# An antibody Fv against a 4Fe-4S ferredoxin

The target is a 4Fe-4S ferredoxin from unclassified Limnohabitans.

Target sequence: MKLPHIHTPRCTGCGWCVAACPPGVLSLQVVAWRKHAVLHDQQGCTGCSLCERRCPFGVITMVKTPQPVKPQA

Starting Fv, numbered sequentially along each chain: VH: QVQLQQSGAELARPGASVKLSCKASGYTFDLAFISWVKQRTGQGLEWIGENRILSGRVYHNEKFRGKATLTADKSSSTAYVQLSSLTSEDSAVYFCARFNQEGFSYYWGQGTLVTVSA VL: DVLMTQTPLSLPVSLGDQASISCRSSQSLLLSKGYTLLEWYLQKPGQSPKLLIYKASNRFSGVPDRFSGSGSGTDFTLKISRVEAEDLGVYYCFQNYGYVSTFGGGTKLEIK

Here is the predicted structure of the unmutated complex.
Amino acid sequence: MKLPHIHTPRCTGCGWCVAACPPGVLSLQVVAWRKHAVLHDQQGCTGCSLCERRCPFGVITMVKTPQPVKPQA
Amino acid sequence: QVQLQQSGAELARPGASVKLSCKASGYTFDLAFISWVKQRTGQGLEWIGENRILSGRVYHNEKFRGKATLTADKSSSTAYVQLSSLTSEDSAVYFCARFNQEGFSYYWGQGTLVTVSA
Amino acid sequence: DVLMTQTPLSLPVSLGDQASISCRSSQSLLLSKGYTLLEWYLQKPGQSPKLLIYKASNRFSGVPDRFSGSGSGTDFTLKISRVEAEDLGVYYCFQNYGYVSTFGGGTKLEIK
Repeated sequence: MKLPHIHTPRCTGCGWCVAACPPGVLSLQVVAWRKHAVLHDQQGCTGCSLCERRCPFGVITMVKTPQPVKPQA
Repeated sequence: QVQLQQSGAELARPGASVKLSCKASGYTFDLAFISWVKQRTGQGLEWIGENRILSGRVYHNEKFRGKATLTADKSSSTAYVQLSSLTSEDSAVYFCARFNQEGFSYYWGQGTLVTVSA
Repeated sequence: DVLMTQTPLSLPVSLGDQASISCRSSQSLLLSKGYTLLEWYLQKPGQSPKLLIYKASNRFSGVPDRFSGSGSGTDFTLKISRVEAEDLGVYYCFQNYGYVSTFGGGTKLEIK
């Protein structure tokens, strides 16, 4: 499943992705005195890509999460 | 000052392909996205699609699936649309544009005329 | 896909008149924070379109205050309080909601 990756150094904290997220799994948080978008509920994400489409700065990319490979020890 | 500079006019035969370019000048490394718009003479604007350049993700108007292929070269800050299997219905001006929803800067290229004739 | 219907197709006016252009979307363009993803563009002959209004009612920088946008949800209006010669051209509404964007069919503002 694809999840949003936010390139936080270039995120302005504008909130378009939060407004565009139907399940509400993105929020704005302040980290180190900078406001940026955060995926706060990974399990609630449907992979719909609307946050990527909506970001006016193009700083969100849908990335495939690695599935754990069953270990061979 | 950002400018979108489009390639020159194209004359083509039916069945051929053309590749139109849109170069961002004054734009830094992060050409975030480019949209393409078609306008036939005396007619309205049609949204073709949008290339989210960083990820390579393309969003298409279904009408143009298979007709228009959107690509980009990040190193040259240039976006492309390739039009395949040309017919007279593809004769139009093609614009590249960067839309902006919050009133941040927006940009339109000057348009490229494509003429398809037998 | 969101269908955008503009009326009228042609709007003849005298200079100094008030003009009103309507746009209707086939579904709501409202996002959760009250943002409405509707824009208005003016295209003058031989030129690229220019942005007038974004988010249904916000004038873009440098756009005269005689232009005003209103509406939310599915019904939108662009008004010009006193038409000037530089306002003549074709007006388009544009939605940028979801995965696919669409233009309205256009309204030609012309001298009667």

All structures and all changes in binding described here are computed, not measured.

## Light-chain CDR-L3

Does light-chain Y99G raise, lower or preserve predicted binding?

Result: It lowers predicted binding. The tyrosine lies against target C48, S49 and L50 and hydrogen-bonds to the C48 backbone, while its own backbone bonds to target R53. Glycine yields no reliable pose, suggesting that the ring helps anchor the loop.

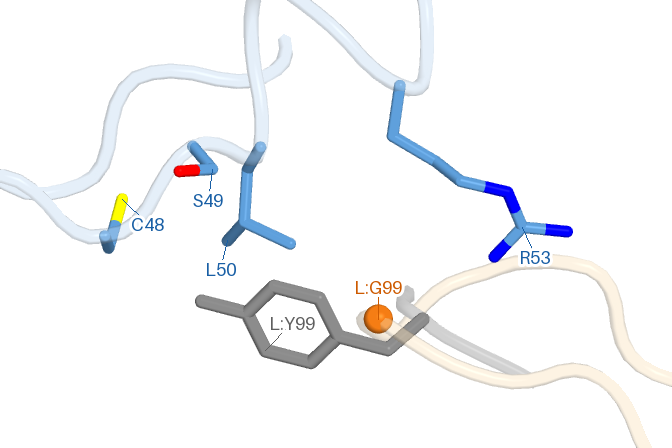
Light-chain Y99G, with the old side chain in gray, the new residue in orange and target C48, S49, L50 and R53 in blue. Dashes in these pictures mark polar contacts in a single prediction; only those that persist from model to model count as bonds in the text.

Judge light-chain Y97F: does predicted binding drop?

Result: No, it holds about steady. The tyrosine only grazes target R54 and phenylalanine makes no lasting contact, so the hydroxyl seems dispensable. Light-chain K33 loses contact with target A19. The substitution is not kept.

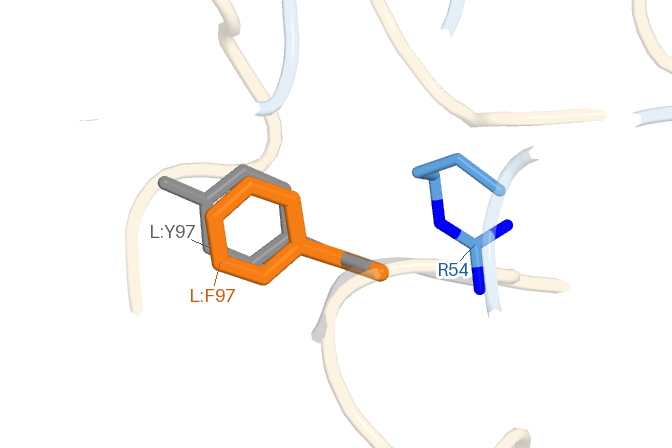
Light-chain Y97F with target R54.

Does light-chain Y99S cost any predicted binding?

Result: Yes, some is lost. Serine keeps the backbone bond to target R53 but none of the contacts with C48, S49 and L50. Heavy-chain bonds to target R10 and E52 also disappear. The backbone bond alone appears insufficient.

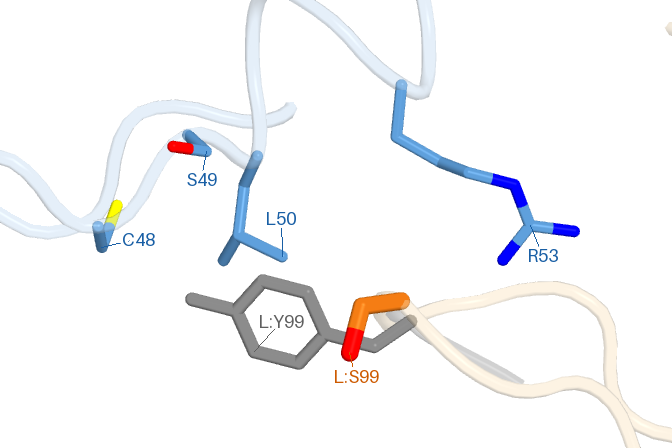
Light-chain Y99S with target C48, S49, L50 and R53.

## The heavy-chain loops and CDR-L3

Is predicted binding raised, lowered or preserved by heavy-chain F33V/Q101W?

Result: It is raised, and this candidate becomes the running best. Valine gives up phenylalanine's packing against target P56, while tryptophan settles on that proline, which glutamine only brushed. Heavy-chain L31, E50 and R52 gain packing on target R10, R53 and E52 respectively, although hydrogen bonds from heavy-chain S55 to target E52 and heavy-chain Y59 to target S49 are lost. Neither substitution can be credited alone.

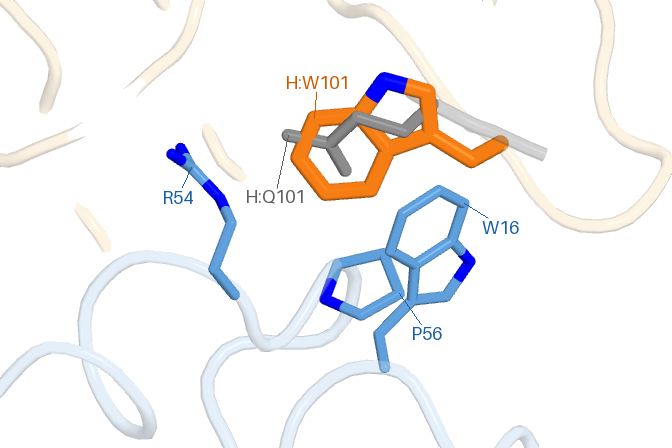
Heavy-chain Q101W with target W16, R54 and P56.

Consider heavy-chain L54S with light-chain G98E: does predicted binding drop?

Result: Yes, sharply. In the running best, the leucine rests on target V59 and the glycine backbone bonds to target R53. The candidate cannot be placed with confidence. Lost hydrophobic contact, crowding by glutamate or both could be responsible.

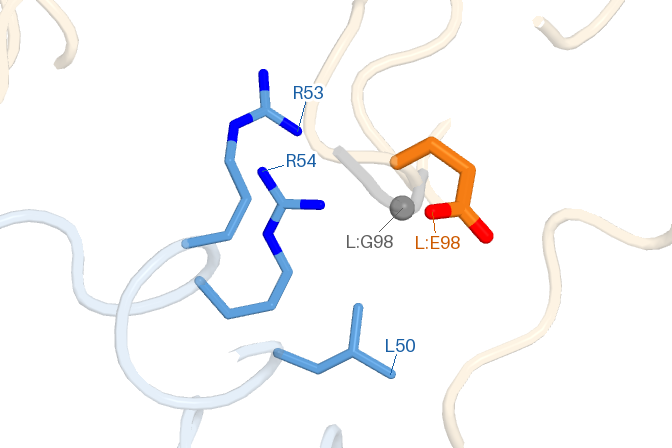
Light-chain G98E, laid onto the earlier design's pose, with target L50, R53 and R54.

Does heavy-chain W101Y with light-chain Y99K cost any predicted binding?

Result: Yes, it falls. The smaller heavy-chain ring hardly reaches target P56. Lysine loses the bond to target C48 and the packing on L50, merely skimming C48, S49 and R53. New contact between heavy-chain W47 and target R53 apparently cannot compensate.

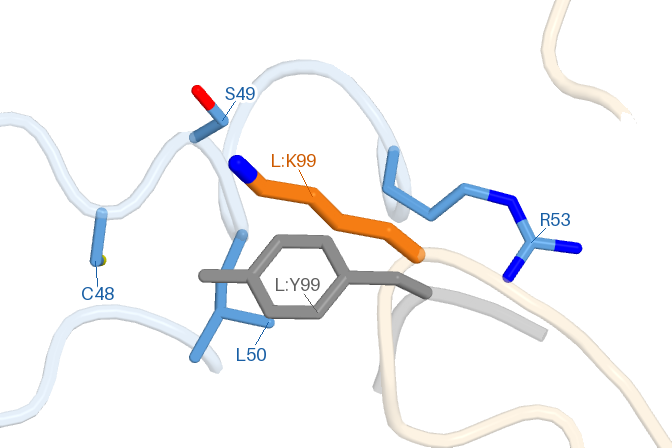
Light-chain Y99K with target C48, S49, L50 and R53.

Does heavy-chain S55Y raise, lower or preserve predicted binding?

Result: It raises predicted binding and joins F33V/Q101W in the running best. Serine touches only target T61, whereas tyrosine spans H7, V59 and T61. Neighboring heavy-chain L54 also gains contact with target G58. The broad ring probably helps by covering surface beyond serine's reach.

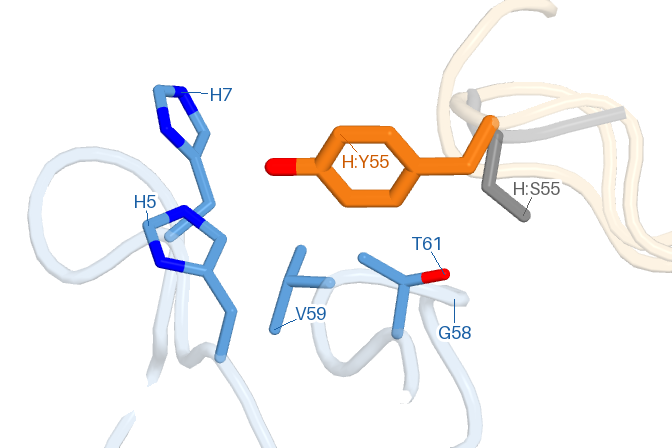
Heavy-chain S55Y with target H5, H7, G58, V59 and T61.

## The light-chain loops and charged heavy-chain contacts

Judge light-chain S32A/G98F: does predicted binding drop?

Result: Yes, steeply. Serine bonds to the target A19 backbone through both its hydroxyl and its own backbone, while alanine holds no stable contact. Phenylalanine retains the backbone bond to target R53 but adds bulk. Either change could contribute.

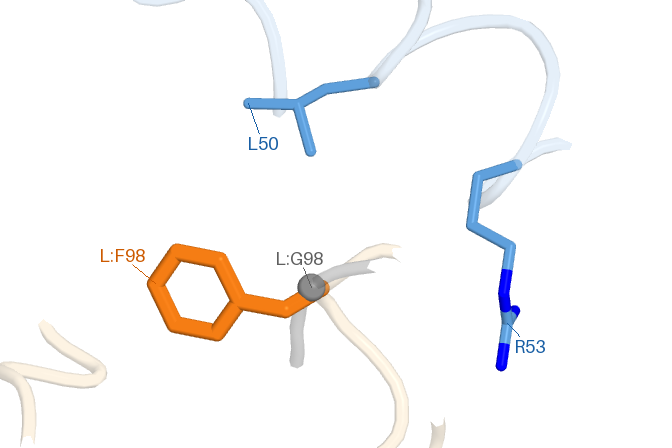
Light-chain G98F with target L50 and R53.

Does heavy-chain R57E cost any predicted binding?

Result: Yes, a great deal. Arginine lies against target E52 and forms a salt bridge with it. Glutamate instead pairs with target R34 in a different pose. Repulsion from target E52 plausibly disfavors the earlier arrangement.

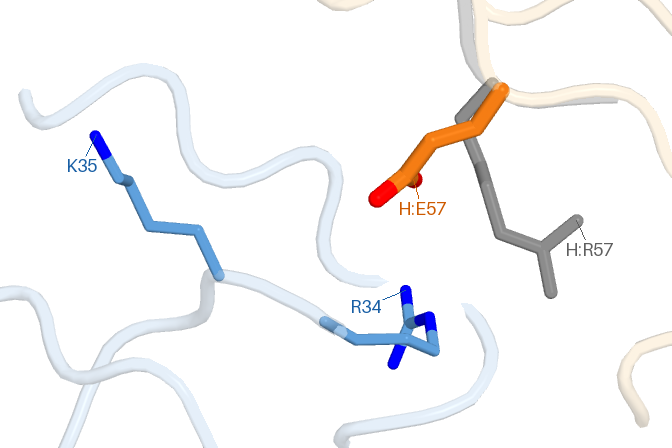
Heavy-chain R57E, with the old binder laid onto the new pose, and target R34 and K35.

Does heavy-chain L31R with light-chain S32T raise, lower or preserve predicted binding?

Result: It lowers it greatly. Leucine contacts target R10 and F57, whereas arginine loses F57 and brings a positive charge close to R10. Threonine keeps serine's bonds to target A19. This points toward the arginine as the cause, though it is not tested alone.

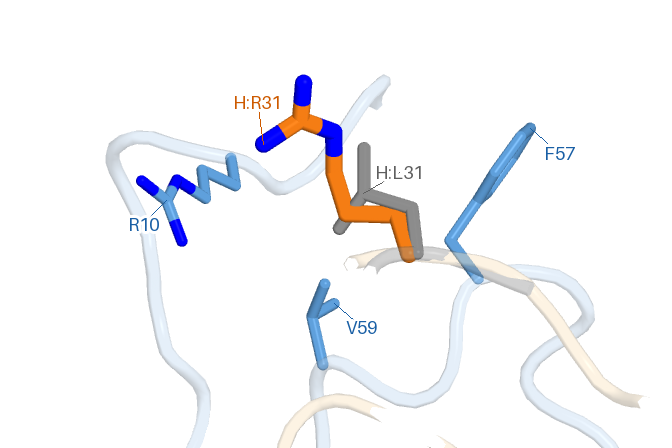
Heavy-chain L31R with target R10, F57 and V59.

Consider heavy-chain D30L/R57N: does predicted binding drop?

Result: Yes, it drops. Leucine gives up aspartate's salt bridge to target R10 and only brushes F57. Asparagine stays against target E52 but trades arginine's salt bridge for hydrogen bonds to E52 and T61. Neutral contacts seem not to make up for the lost complementary charges.

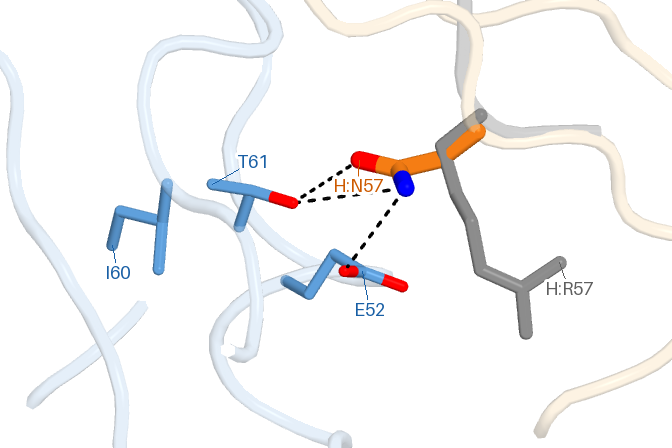
Heavy-chain R57N with target E52, I60 and T61.

Does heavy-chain R57K cost any predicted binding?

Result: No, it stays about level, and the running best keeps arginine. Lysine still lies against target E52, without the salt bridge. Taken with the glutamate and asparagine candidates, this suggests that positive charge matters more here than that particular bond.

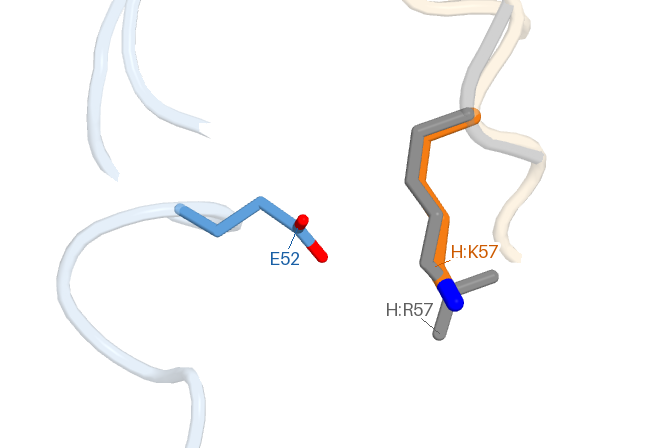
Heavy-chain R57K with target E52.

## Around target R53 and R54

Is predicted binding raised, lowered or preserved by light-chain G98H?

Result: It is lowered. The backbone bond to target R53 survives, heavy-chain Y55 gains a bond to target H5, and light-chain Y97 meets target L50, while heavy-chain L54 leaves target G58. These contacts do not clearly explain the decline. The loop may need glycine's small size or flexibility.

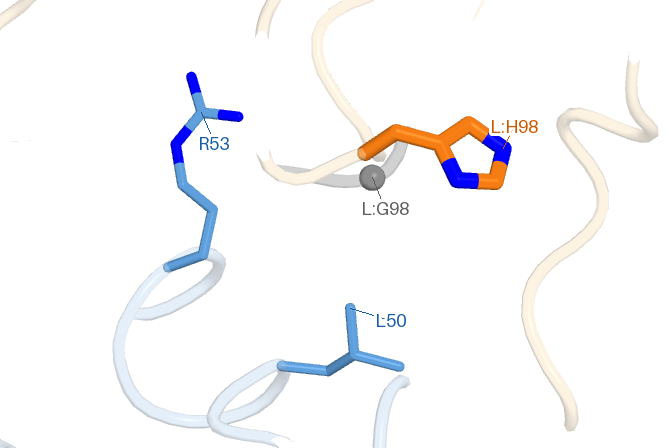
Light-chain G98H with target L50 and R53.

Judge light-chain S32D/L37W: does predicted binding drop?

Result: Yes, by a wide margin. Aspartate keeps the backbone-to-backbone bond with target A19 but loses the hydroxyl's bond. Tryptophan adds target P56 to leucine's contacts with W16 and R54, and target F57 exchanges heavy-chain L31 for V33. The missing hydrogen-bond donor or the larger ring may outweigh the added contacts.

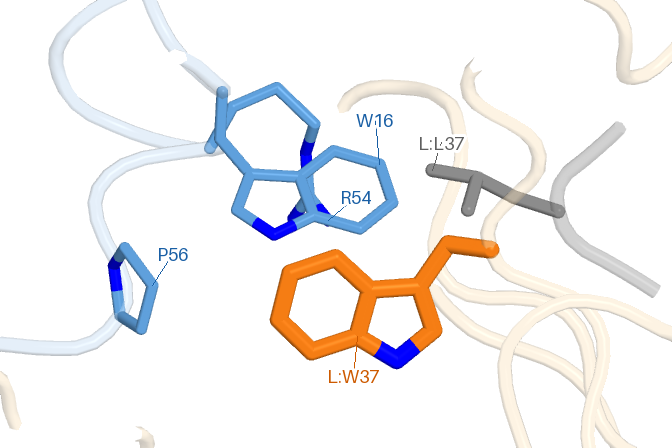
Light-chain L37W with target W16, R54 and P56.

Does light-chain L37I/G98Q cost any predicted binding?

Result: Yes, some is lost. Isoleucine, which branches nearer the backbone, keeps target R54 but loses W16. Glutamine preserves the backbone bond to target R53, and heavy-chain L54 again parts from target G58. The two effects cannot be separated.

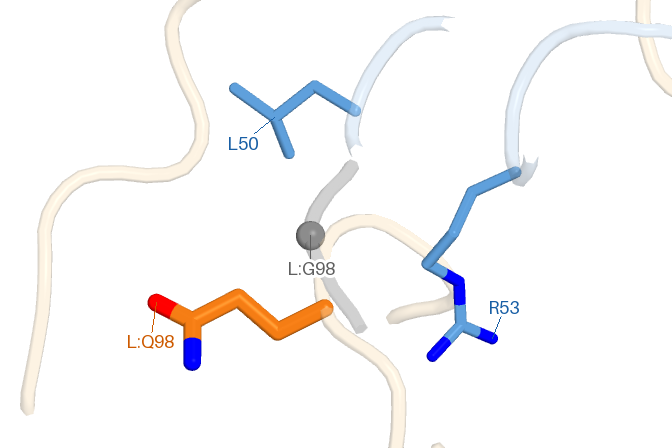
Light-chain G98Q with target L50 and R53.

Does heavy-chain R52Q raise, lower or preserve predicted binding?

Result: It lowers it severely. Arginine bonds to the backbone of target E52, R53 and C55 and lies against R53 despite their like charges. Glutamine keeps only the E52 bond and touches target G58. It probably lacks the reach and the donors to bridge those backbone carbonyls.

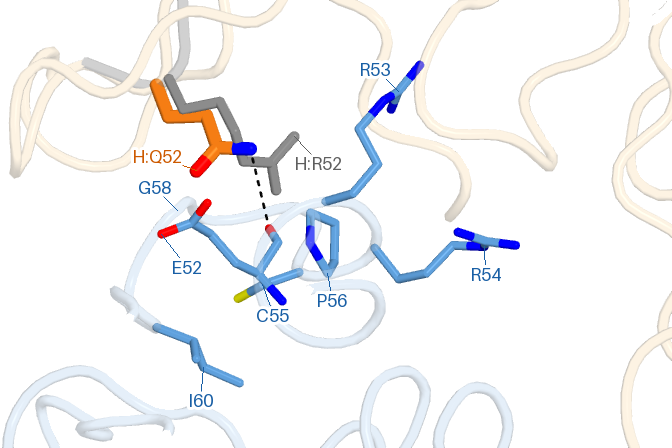
Heavy-chain R52Q with target E52, R53, C55 and G58.

## The whole interface

The best design carries heavy-chain F33V/S55Y/Q101W and an unchanged light chain. It is predicted to bind far better than the start, with a confidently modelled interface in which heavy-chain W101 now rests on target W16.

Final Fv: VH: QVQLQQSGAELARPGASVKLSCKASGYTFDLAVISWVKQRTGQGLEWIGENRILYGRVYHNEKFRGKATLTADKSSSTAYVQLSSLTSEDSAVYFCARFNWEGFSYYWGQGTLVTVSA VL: DVLMTQTPLSLPVSLGDQASISCRSSQSLLLSKGYTLLEWYLQKPGQSPKLLIYKASNRFSGVPDRFSGSGSGTDFTLKISRVEAEDLGVYYCFQNYGYVSTFGGGTKLEIK

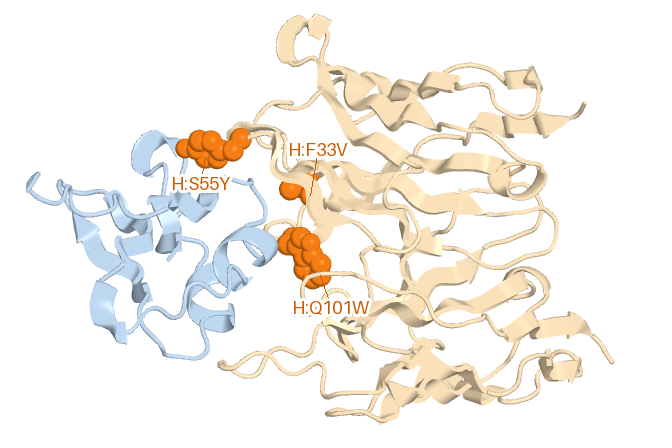
The final complex, with the target in pale blue, the binder in pale orange and side chains that differ from the start as orange spheres.

In the heavy chain, the predictions favor arginine at 52 to bond with the target backbone, a positive side chain at 57 beside target E52, and tyrosine at 55 to cover target H7, V59 and T61. Heavy-chain V33 and W101 are favored as a pair. In the light chain, they favor tyrosine at 99 against target C48 to L50, and glycine at 98.

Paired substitutions give weaker support for keeping heavy-chain D30 and L31 near target R10, a hydroxyl at light-chain 32 for target A19, and light-chain L37 against target W16 and R54. The predictions argue against a negative charge facing target E52, small or flexible replacements for light-chain Y99, added bulk at light-chain 98 and, less certainly, a positive charge beside target R10.